# Substitutions in a nanobody designed against a DUF3077 protein

Target, a DUF3077 domain-containing protein from Gammaproteobacteria: MALFAVQGDVPFEQAFSELSVMLGCIRHLTTEAEMENDRQAGSAARILSGLAKALIDDMELGLRKALVSHK

Starting nanobody, numbered sequentially rather than by an antibody scheme: QVQLQESGGGLEQPGGSLRLSCATSGVILSRNLVGWYRQAPGKQRELVATFVGASIKIYADFVEGRFTISRDNAKNTVYLQMNGLRPEDTAVYYCHAGIIDTPYDSYADYWGQGTQVTVSS

Predicted starting complex, target first:
Amino acid sequence: MALFAVQGDVPFEQAFSELSVMLGCIRHLTTEAEMENDRQAGSAARILSGLAKALIDDMELGLRKALVSHK
Amino acid sequence: QVQLQESGGGLEQPGGSLRLSCATSGVILSRNLVGWYRQAPGKQRELVATFVGASIKIYADFVEGRFTISRDNAKNTVYLQMNGLRPEDTAVYYCHAGIIDTPYDSYADYWGQGTQVTVSS
């Protein structure tokens, strides 16, 4: 994955930025689901939260590899 | 200033196709919610498909693989390719931008004027 192809902090900064956007979108979609009774927005938020979990797990794995590889 | 302008709606037969376009300005497509909602007469507006940030696409379950969201970042344009149209897809389709990085812990929603899609029964 491109996130783990470059040594240093740049891939993790990009991953953090993507995670931040995903969490903001989740907050927006869950608010819409509650306030507008939009079932599709609620389903979208659920799916997106699973993707965010997968991303942070990948970030954790990449951090462990980077620490081993560089030190 | 965020501006959203839809085009591409029209009248189609069941099973037909339409491609909606949304010209955007003032929105960073890769950092926000940008996509499509629809509203049929007498119904609440509902999510159809949206980009989430850089590359994630999310579709409503009723899409069932018939619609595809895409974008051209160089042109600041988001598209909705609609195939296999059904009479129940008849609605006004709105381009939507949900700006998620706002002060005061509130969300800014921007909506286009809408484009009518009508699928004959």

The site was largely helical, comprising target residues between S17 and L51, with N37 and D38 in a loop. It offered nonpolar side chains such as V21, M22, C25 and L48 alongside polar ones such as R27, H28, E32 and Q40. Each round made substitutions in the parent, the best binder design up to that point. All structures and effects on binding were computed, and none was measured.

## Round 1: R31→H

R31→H gave a predicted loss of affinity. In the parent, this CDR1 arginine hydrogen-bonded to target S17, whereas the variant could not be placed reliably on the target. Histidine may have been too short to reach the serine.

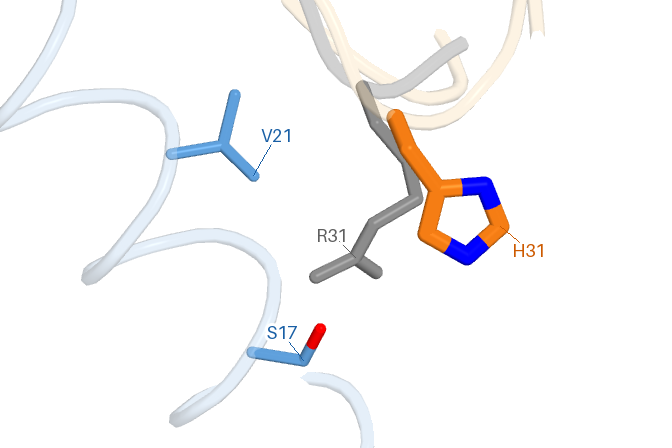
R31→H near target S17 and V21, with the old side chain gray, the new one orange and target residues blue. Each close-up shows one of several predicted models, with close polar atoms joined by dashes; the description keeps to bonds found in a majority of the models.

## Round 2: V52→I

Given V52→I, the variant was expected to fall short of the parent. The CDR2 valine had rested against target C25 and L48, and with isoleucine the binding mode became uncertain. The nonpolar character was preserved, so the extra bulk may have been unwelcome.

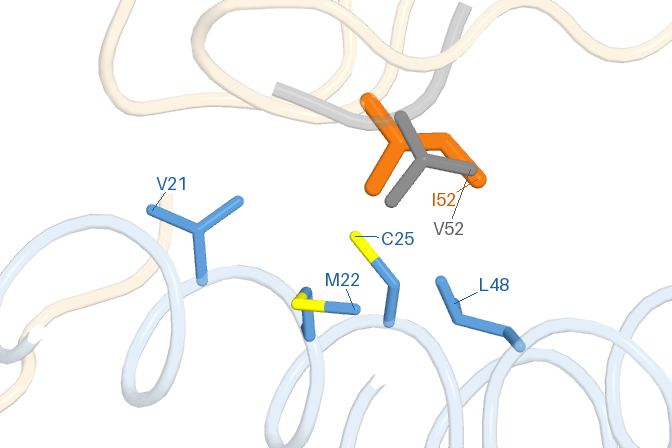
V52→I with target V21, M22, C25 and L48.

## Round 3: I58→V

In the model, I58→V seemed unfavorable to binding. I58, also in CDR2, lay against target A44 and L48, but no dependable complex emerged with valine. Removing a methyl group perhaps loosened the fit to this nonpolar surface.

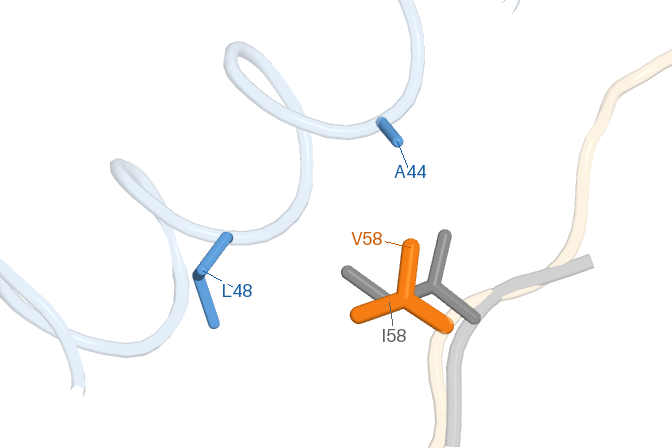
I58→V beside target A44 and L48.

## Round 4: I58→Y

The I58→Y form was predicted to grip the target less tightly, and its position was unresolved. Since a smaller residue had also fared worse, the surface at target A44 and L48 appeared to suit the shape of isoleucine rather than simply to reward size.

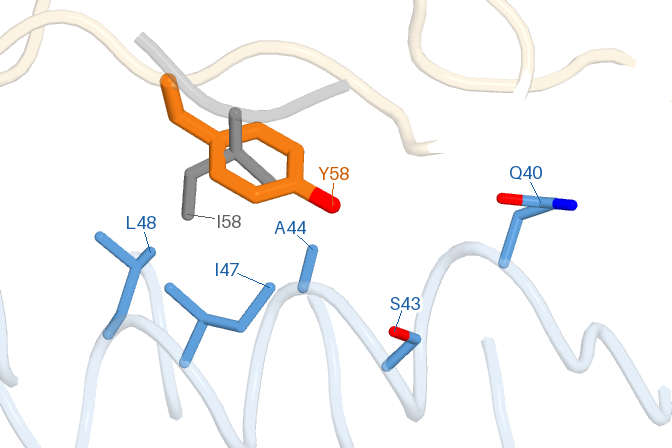
I58→Y with target Q40, S43, A44, I47 and L48.

## Round 5: R31→A

Against the parent, R31→A was predicted to make a poorer binder, again without a trustworthy pose. Alanine cannot replace the arginine's side-chain hydrogen bond to target S17. Together with the histidine result, this suggested a need for a long polar side chain.

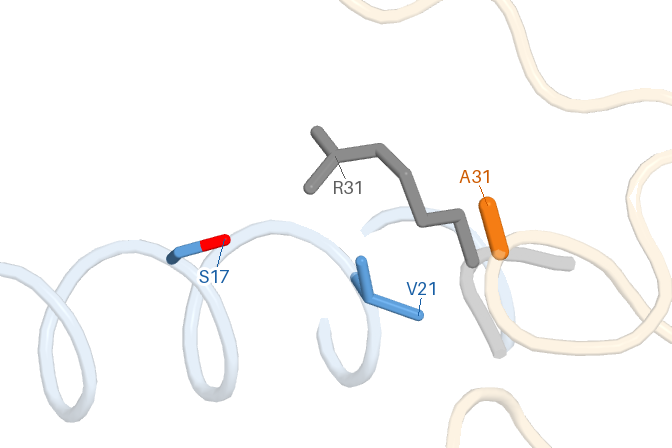
R31→A near target S17 and V21.

## Round 6: G98→D

G98→D lowered the predicted affinity. This CDR3 glycine only grazed target H28, and the aspartate variant had no well-defined placement. So marginal a contact explained little, although a charged side chain could have crowded the base of the loop.

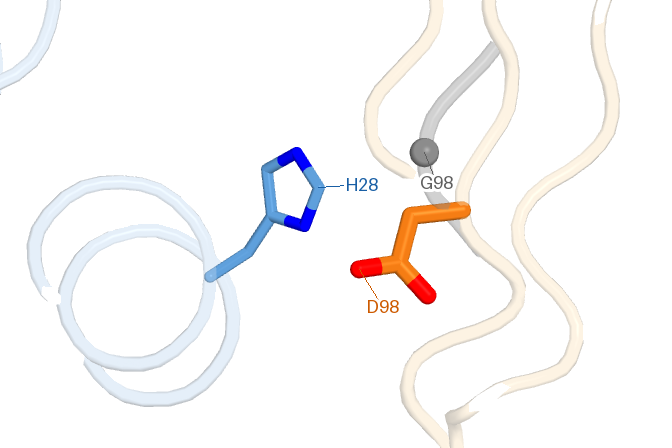
G98→D beside target H28.

## Round 7: V52→E

With V52→E, the binder was expected to trail the parent, and the model settled on no reliable complex. Glutamate would bring both charge and length to the nonpolar contact with target C25 and L48. Both replacements thus pointed to a preference for compact valine.

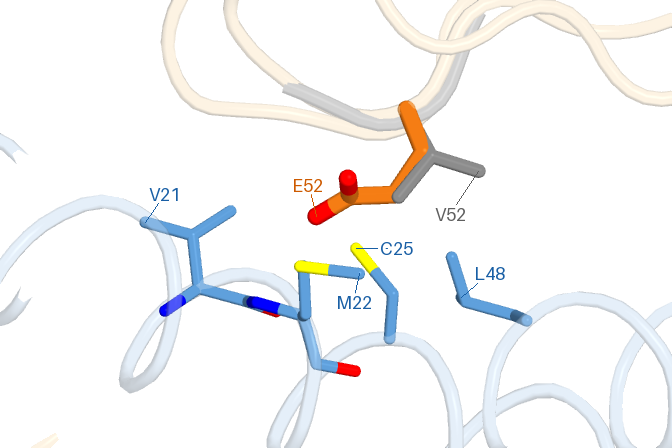
V52→E with target V21, M22, C25 and L48.

## Round 8: N32→V

N32→V appeared detrimental to modelled binding and left the pose in doubt. The CDR1 asparagine had made only glancing contact with target C25, so the interface offered no clear explanation.

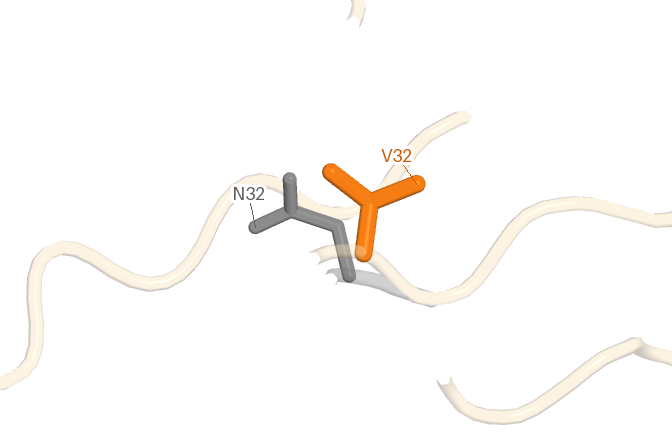
N32→V, with no target residue close enough to be drawn.

## Round 9: R31→G + I56→R

The R31→G + I56→R form was predicted to hold the target more weakly, with no credible placement. Glycine removed the side chain that bonded to target S17. Arginine put a charge where I56 of CDR2 had nestled against target M22, L48 and L51. Either change could have been responsible.

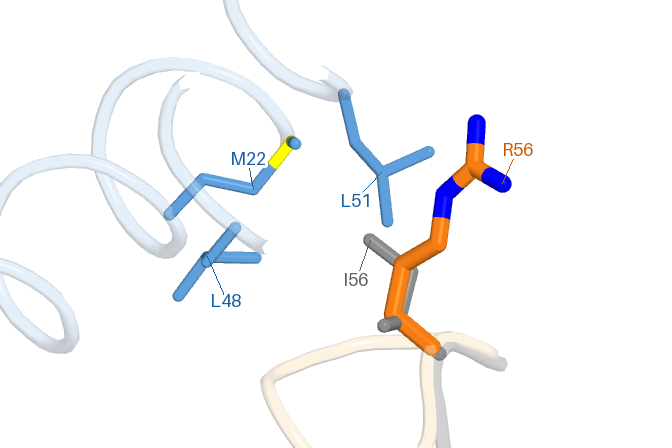
I56→R with target M22, L48 and L51, the variant laid onto the parent's pose.

## Round 10: I58→M

I58→M was predicted to leave the binder weaker than the parent, and its docking was uncertain. Methionine is nonpolar and similar in volume to isoleucine, but unbranched and more flexible. This strengthened the inference that shape mattered against target A44 and L48. The starting design remained the parent.

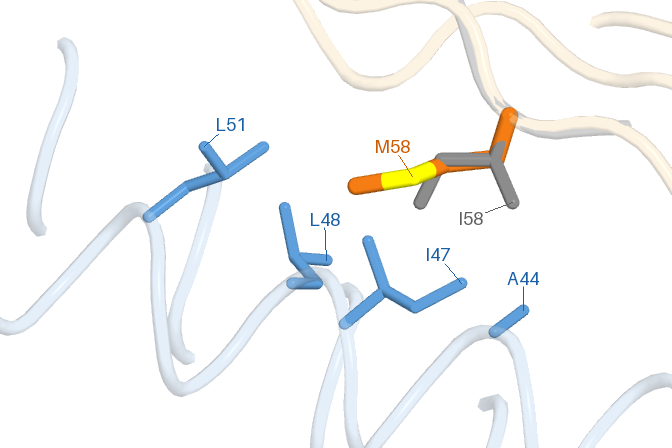
I58→M with target A44, I47, L48 and L51, the variant laid onto the parent's pose.

## Round 11: Y107→L

Y107→L produced a large gain in predicted affinity. The CDR3 tyrosine had leaned on target R27 and H28, while leucine packed against H28 alone. Added contact therefore did not account for the gain; a smaller aliphatic side chain may have let the loop seat more comfortably on the helix. This variant became the parent.

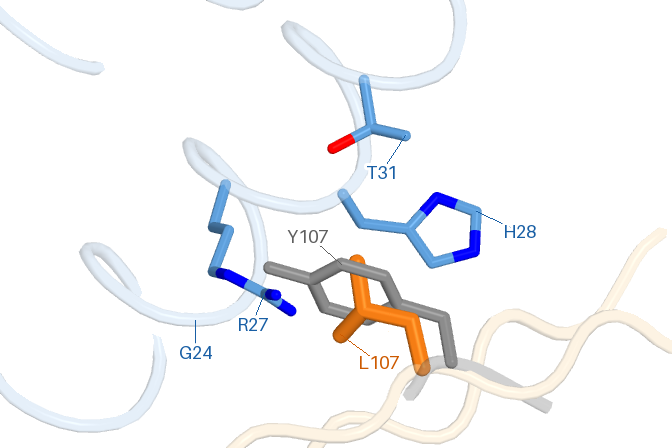
Y107→L with target G24, R27, H28 and T31.

## Round 12: I100→V

Given I100→V, the variant was expected to surpass the parent. Valine kept this CDR3 position's contacts with target V21, G24 and C25, and also reached H28. In the framework, binder Y37 lost its hydrogen bond to target E32, while binder R45 gained salt bridges to E32 and E36 and packed against the latter. The shorter side chain may have allowed a small shift of the whole nanobody. The substitution was carried forward.

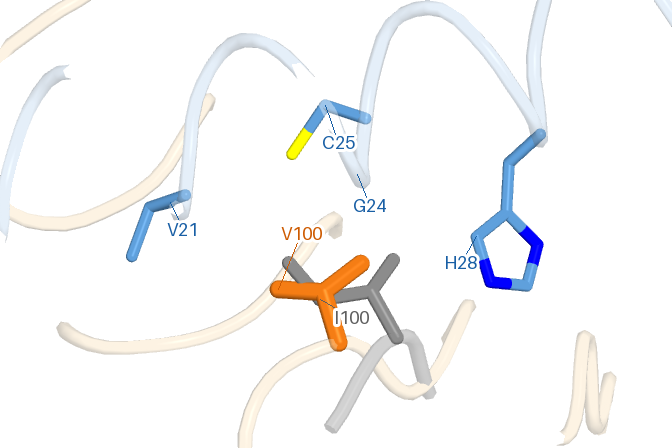
I100→V against target V21, G24, C25 and H28.

## Round 13: I99→L + S106→P

Together, I99→L + S106→P seemed unfavorable to predicted binding. The backbone of binder I99 had hydrogen-bonded to target H28, but L99 only brushed that residue, and binder R45 no longer packed against target E36. Neither serine nor proline at 106 touched the target steadily. Proline may have reshaped CDR3 by restricting its backbone, though the two effects were not separated. The parent was retained.

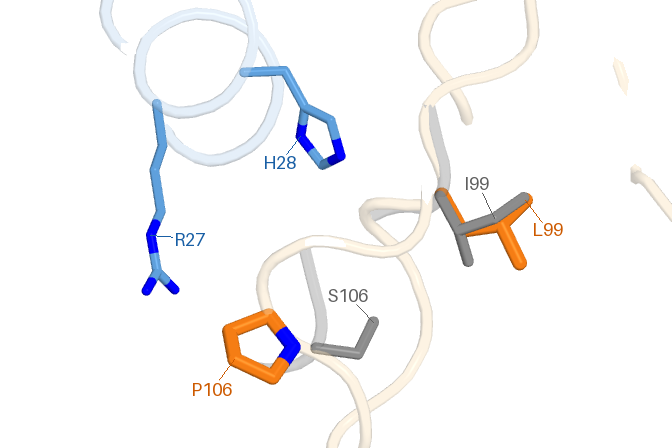
I99→L + S106→P near target R27 and H28.

## Round 14: L107→Y

The L107→Y form was predicted to grip the target far less tightly. In this parent, leucine contacted both target R27 and H28, and restoring tyrosine left no reliable pose. The reversal supported round 11, showing that the modelled preference for leucine persisted alongside binder V100.

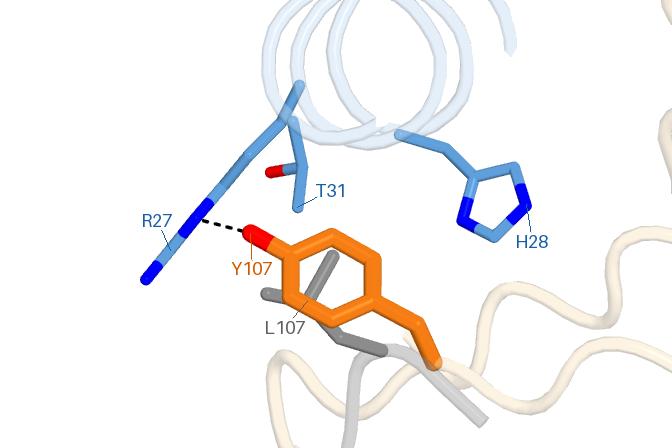
L107→Y with target R27, H28 and T31.

## Round 15: G98→V + A108→G

Against the parent, G98→V + A108→G was predicted to make a much poorer binder, with no settled binding mode. Both original CDR3 residues had only skimmed target H28. Added bulk at 98 would fit the earlier aspartate result, but glycine at 108 could also have loosened the loop.

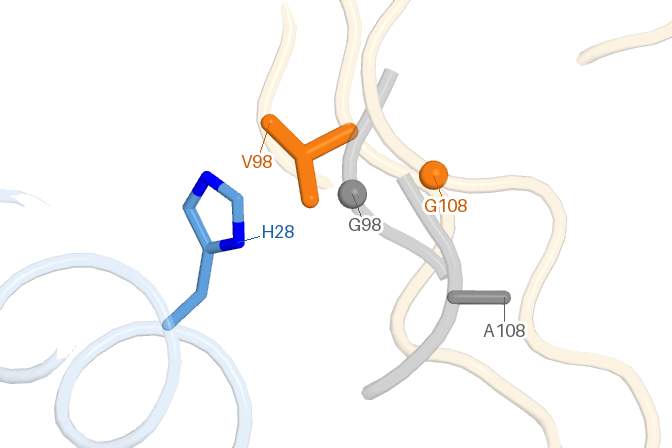
G98→V + A108→G near target H28.

## Round 16: I99→L + D109→S

I99→L + D109→S raised the predicted affinity. This time binder L99 preserved the backbone hydrogen bond to target H28, which cast suspicion on the proline in round 13. Binder D109 had also hydrogen-bonded to H28, whereas serine made only faint contact, so that bond was apparently dispensable. The contacts did not explain the gain, and neither substitution could be credited alone. Both were carried forward.

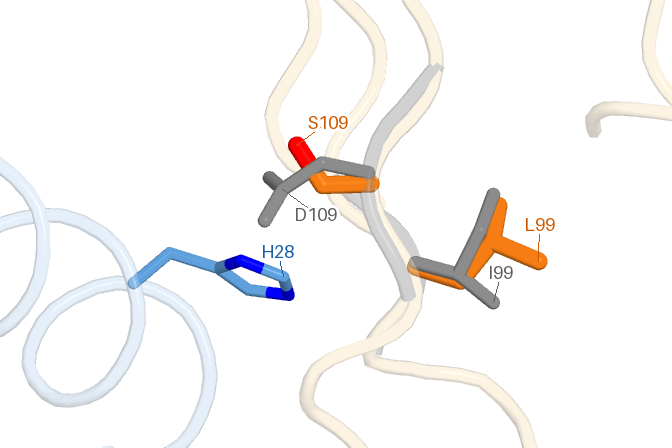
I99→L + D109→S beside target H28.

## Round 17: L33→P + L107→E

Given L33→P + L107→E, the variant was expected to fall far short of the parent. L33 of CDR1 had covered target C25, H28 and L29, of which proline kept only C25. Glutamate at 107 still packed against target R27, adding a salt bridge to it and a hydrogen bond to T31, but gave up H28.

Binder H96 gained contact with target H28. However, binder L99 lost its backbone bond to that histidine, V100 lost contact with target C25, and R45 stopped packing against target E36. The new polar bonds apparently could not offset this wider disruption, which could have arisen from either substitution. Neither was kept.

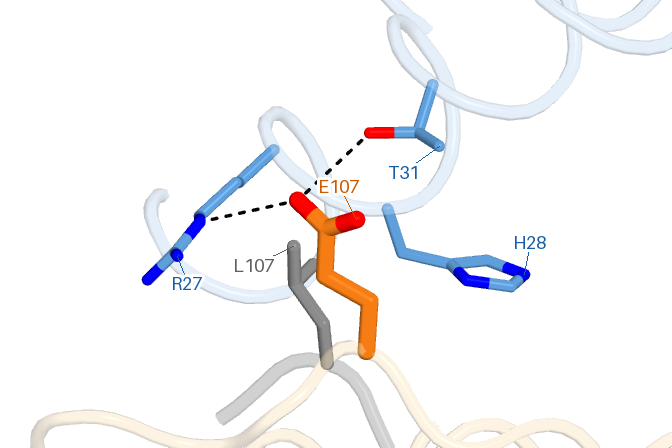
L107→E with target R27, H28 and T31.

## The resulting design

The best design was that of round 16, which carried I99→L + I100→V + Y107→L + D109→S, all in CDR3. It was predicted to bind far better than the starting nanobody, and its interface was modelled with confidence.

Final sequence: QVQLQESGGGLEQPGGSLRLSCATSGVILSRNLVGWYRQAPGKQRELVATFVGASIKIYADFVEGRFTISRDNAKNTVYLQMNGLRPEDTAVYYCHAGLVDTPYDSLASYWGQGTQVTVSS

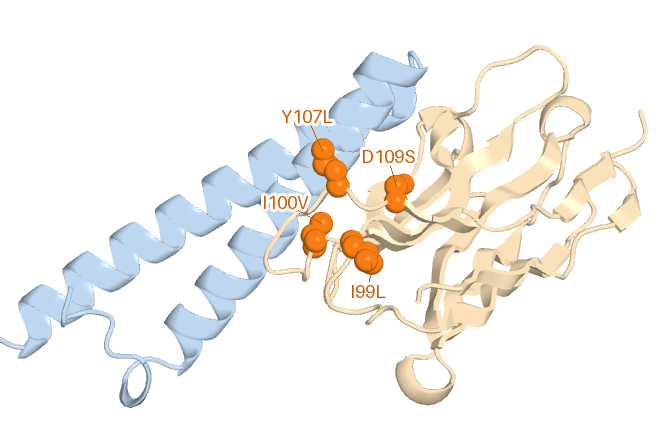
The whole final complex, with the target pale blue, the binder pale orange and side chains that differ from the start as orange spheres.

## What the target asked of a binder

The predictions favored compact aliphatic side chains along the target helix from V21 to L29. Binder V100 lay against V21, G24 and C25, and L33 against C25, H28 and L29. Binder L107, whose introduction gave the largest step, lay against R27 and H28. The backbone of binder residue 99 hydrogen-bonded to H28 in the better designs.

On the neighboring nonpolar surface of target M22, A44, L48 and L51, the predictions favored keeping binder V52, I56 and I58. Even conservative changes at 52 and 58 fared worse. At the polar margin, they favored the long binder R31 reaching target S17.

The framework supplied the rest, although it was never varied. Binder R45 paired with target E32 and E36, and Y37 packed against E32. The backbone of binder L47 bonded to target D38, and binder D61 paired with target R39. Target Q40 was enclosed by binder L47, A60, D61 and F62.

The predictions argued against tyrosine at binder position 107, charge at 52 and replacement of G98 or N32. Proline at 33 or 106, arginine at 56 and glutamate at 107 were also suspect, but were seen only in paired substitutions. Overall, the predictions favored a close nonpolar fit around target C25 and H28 over additional polar bonds there.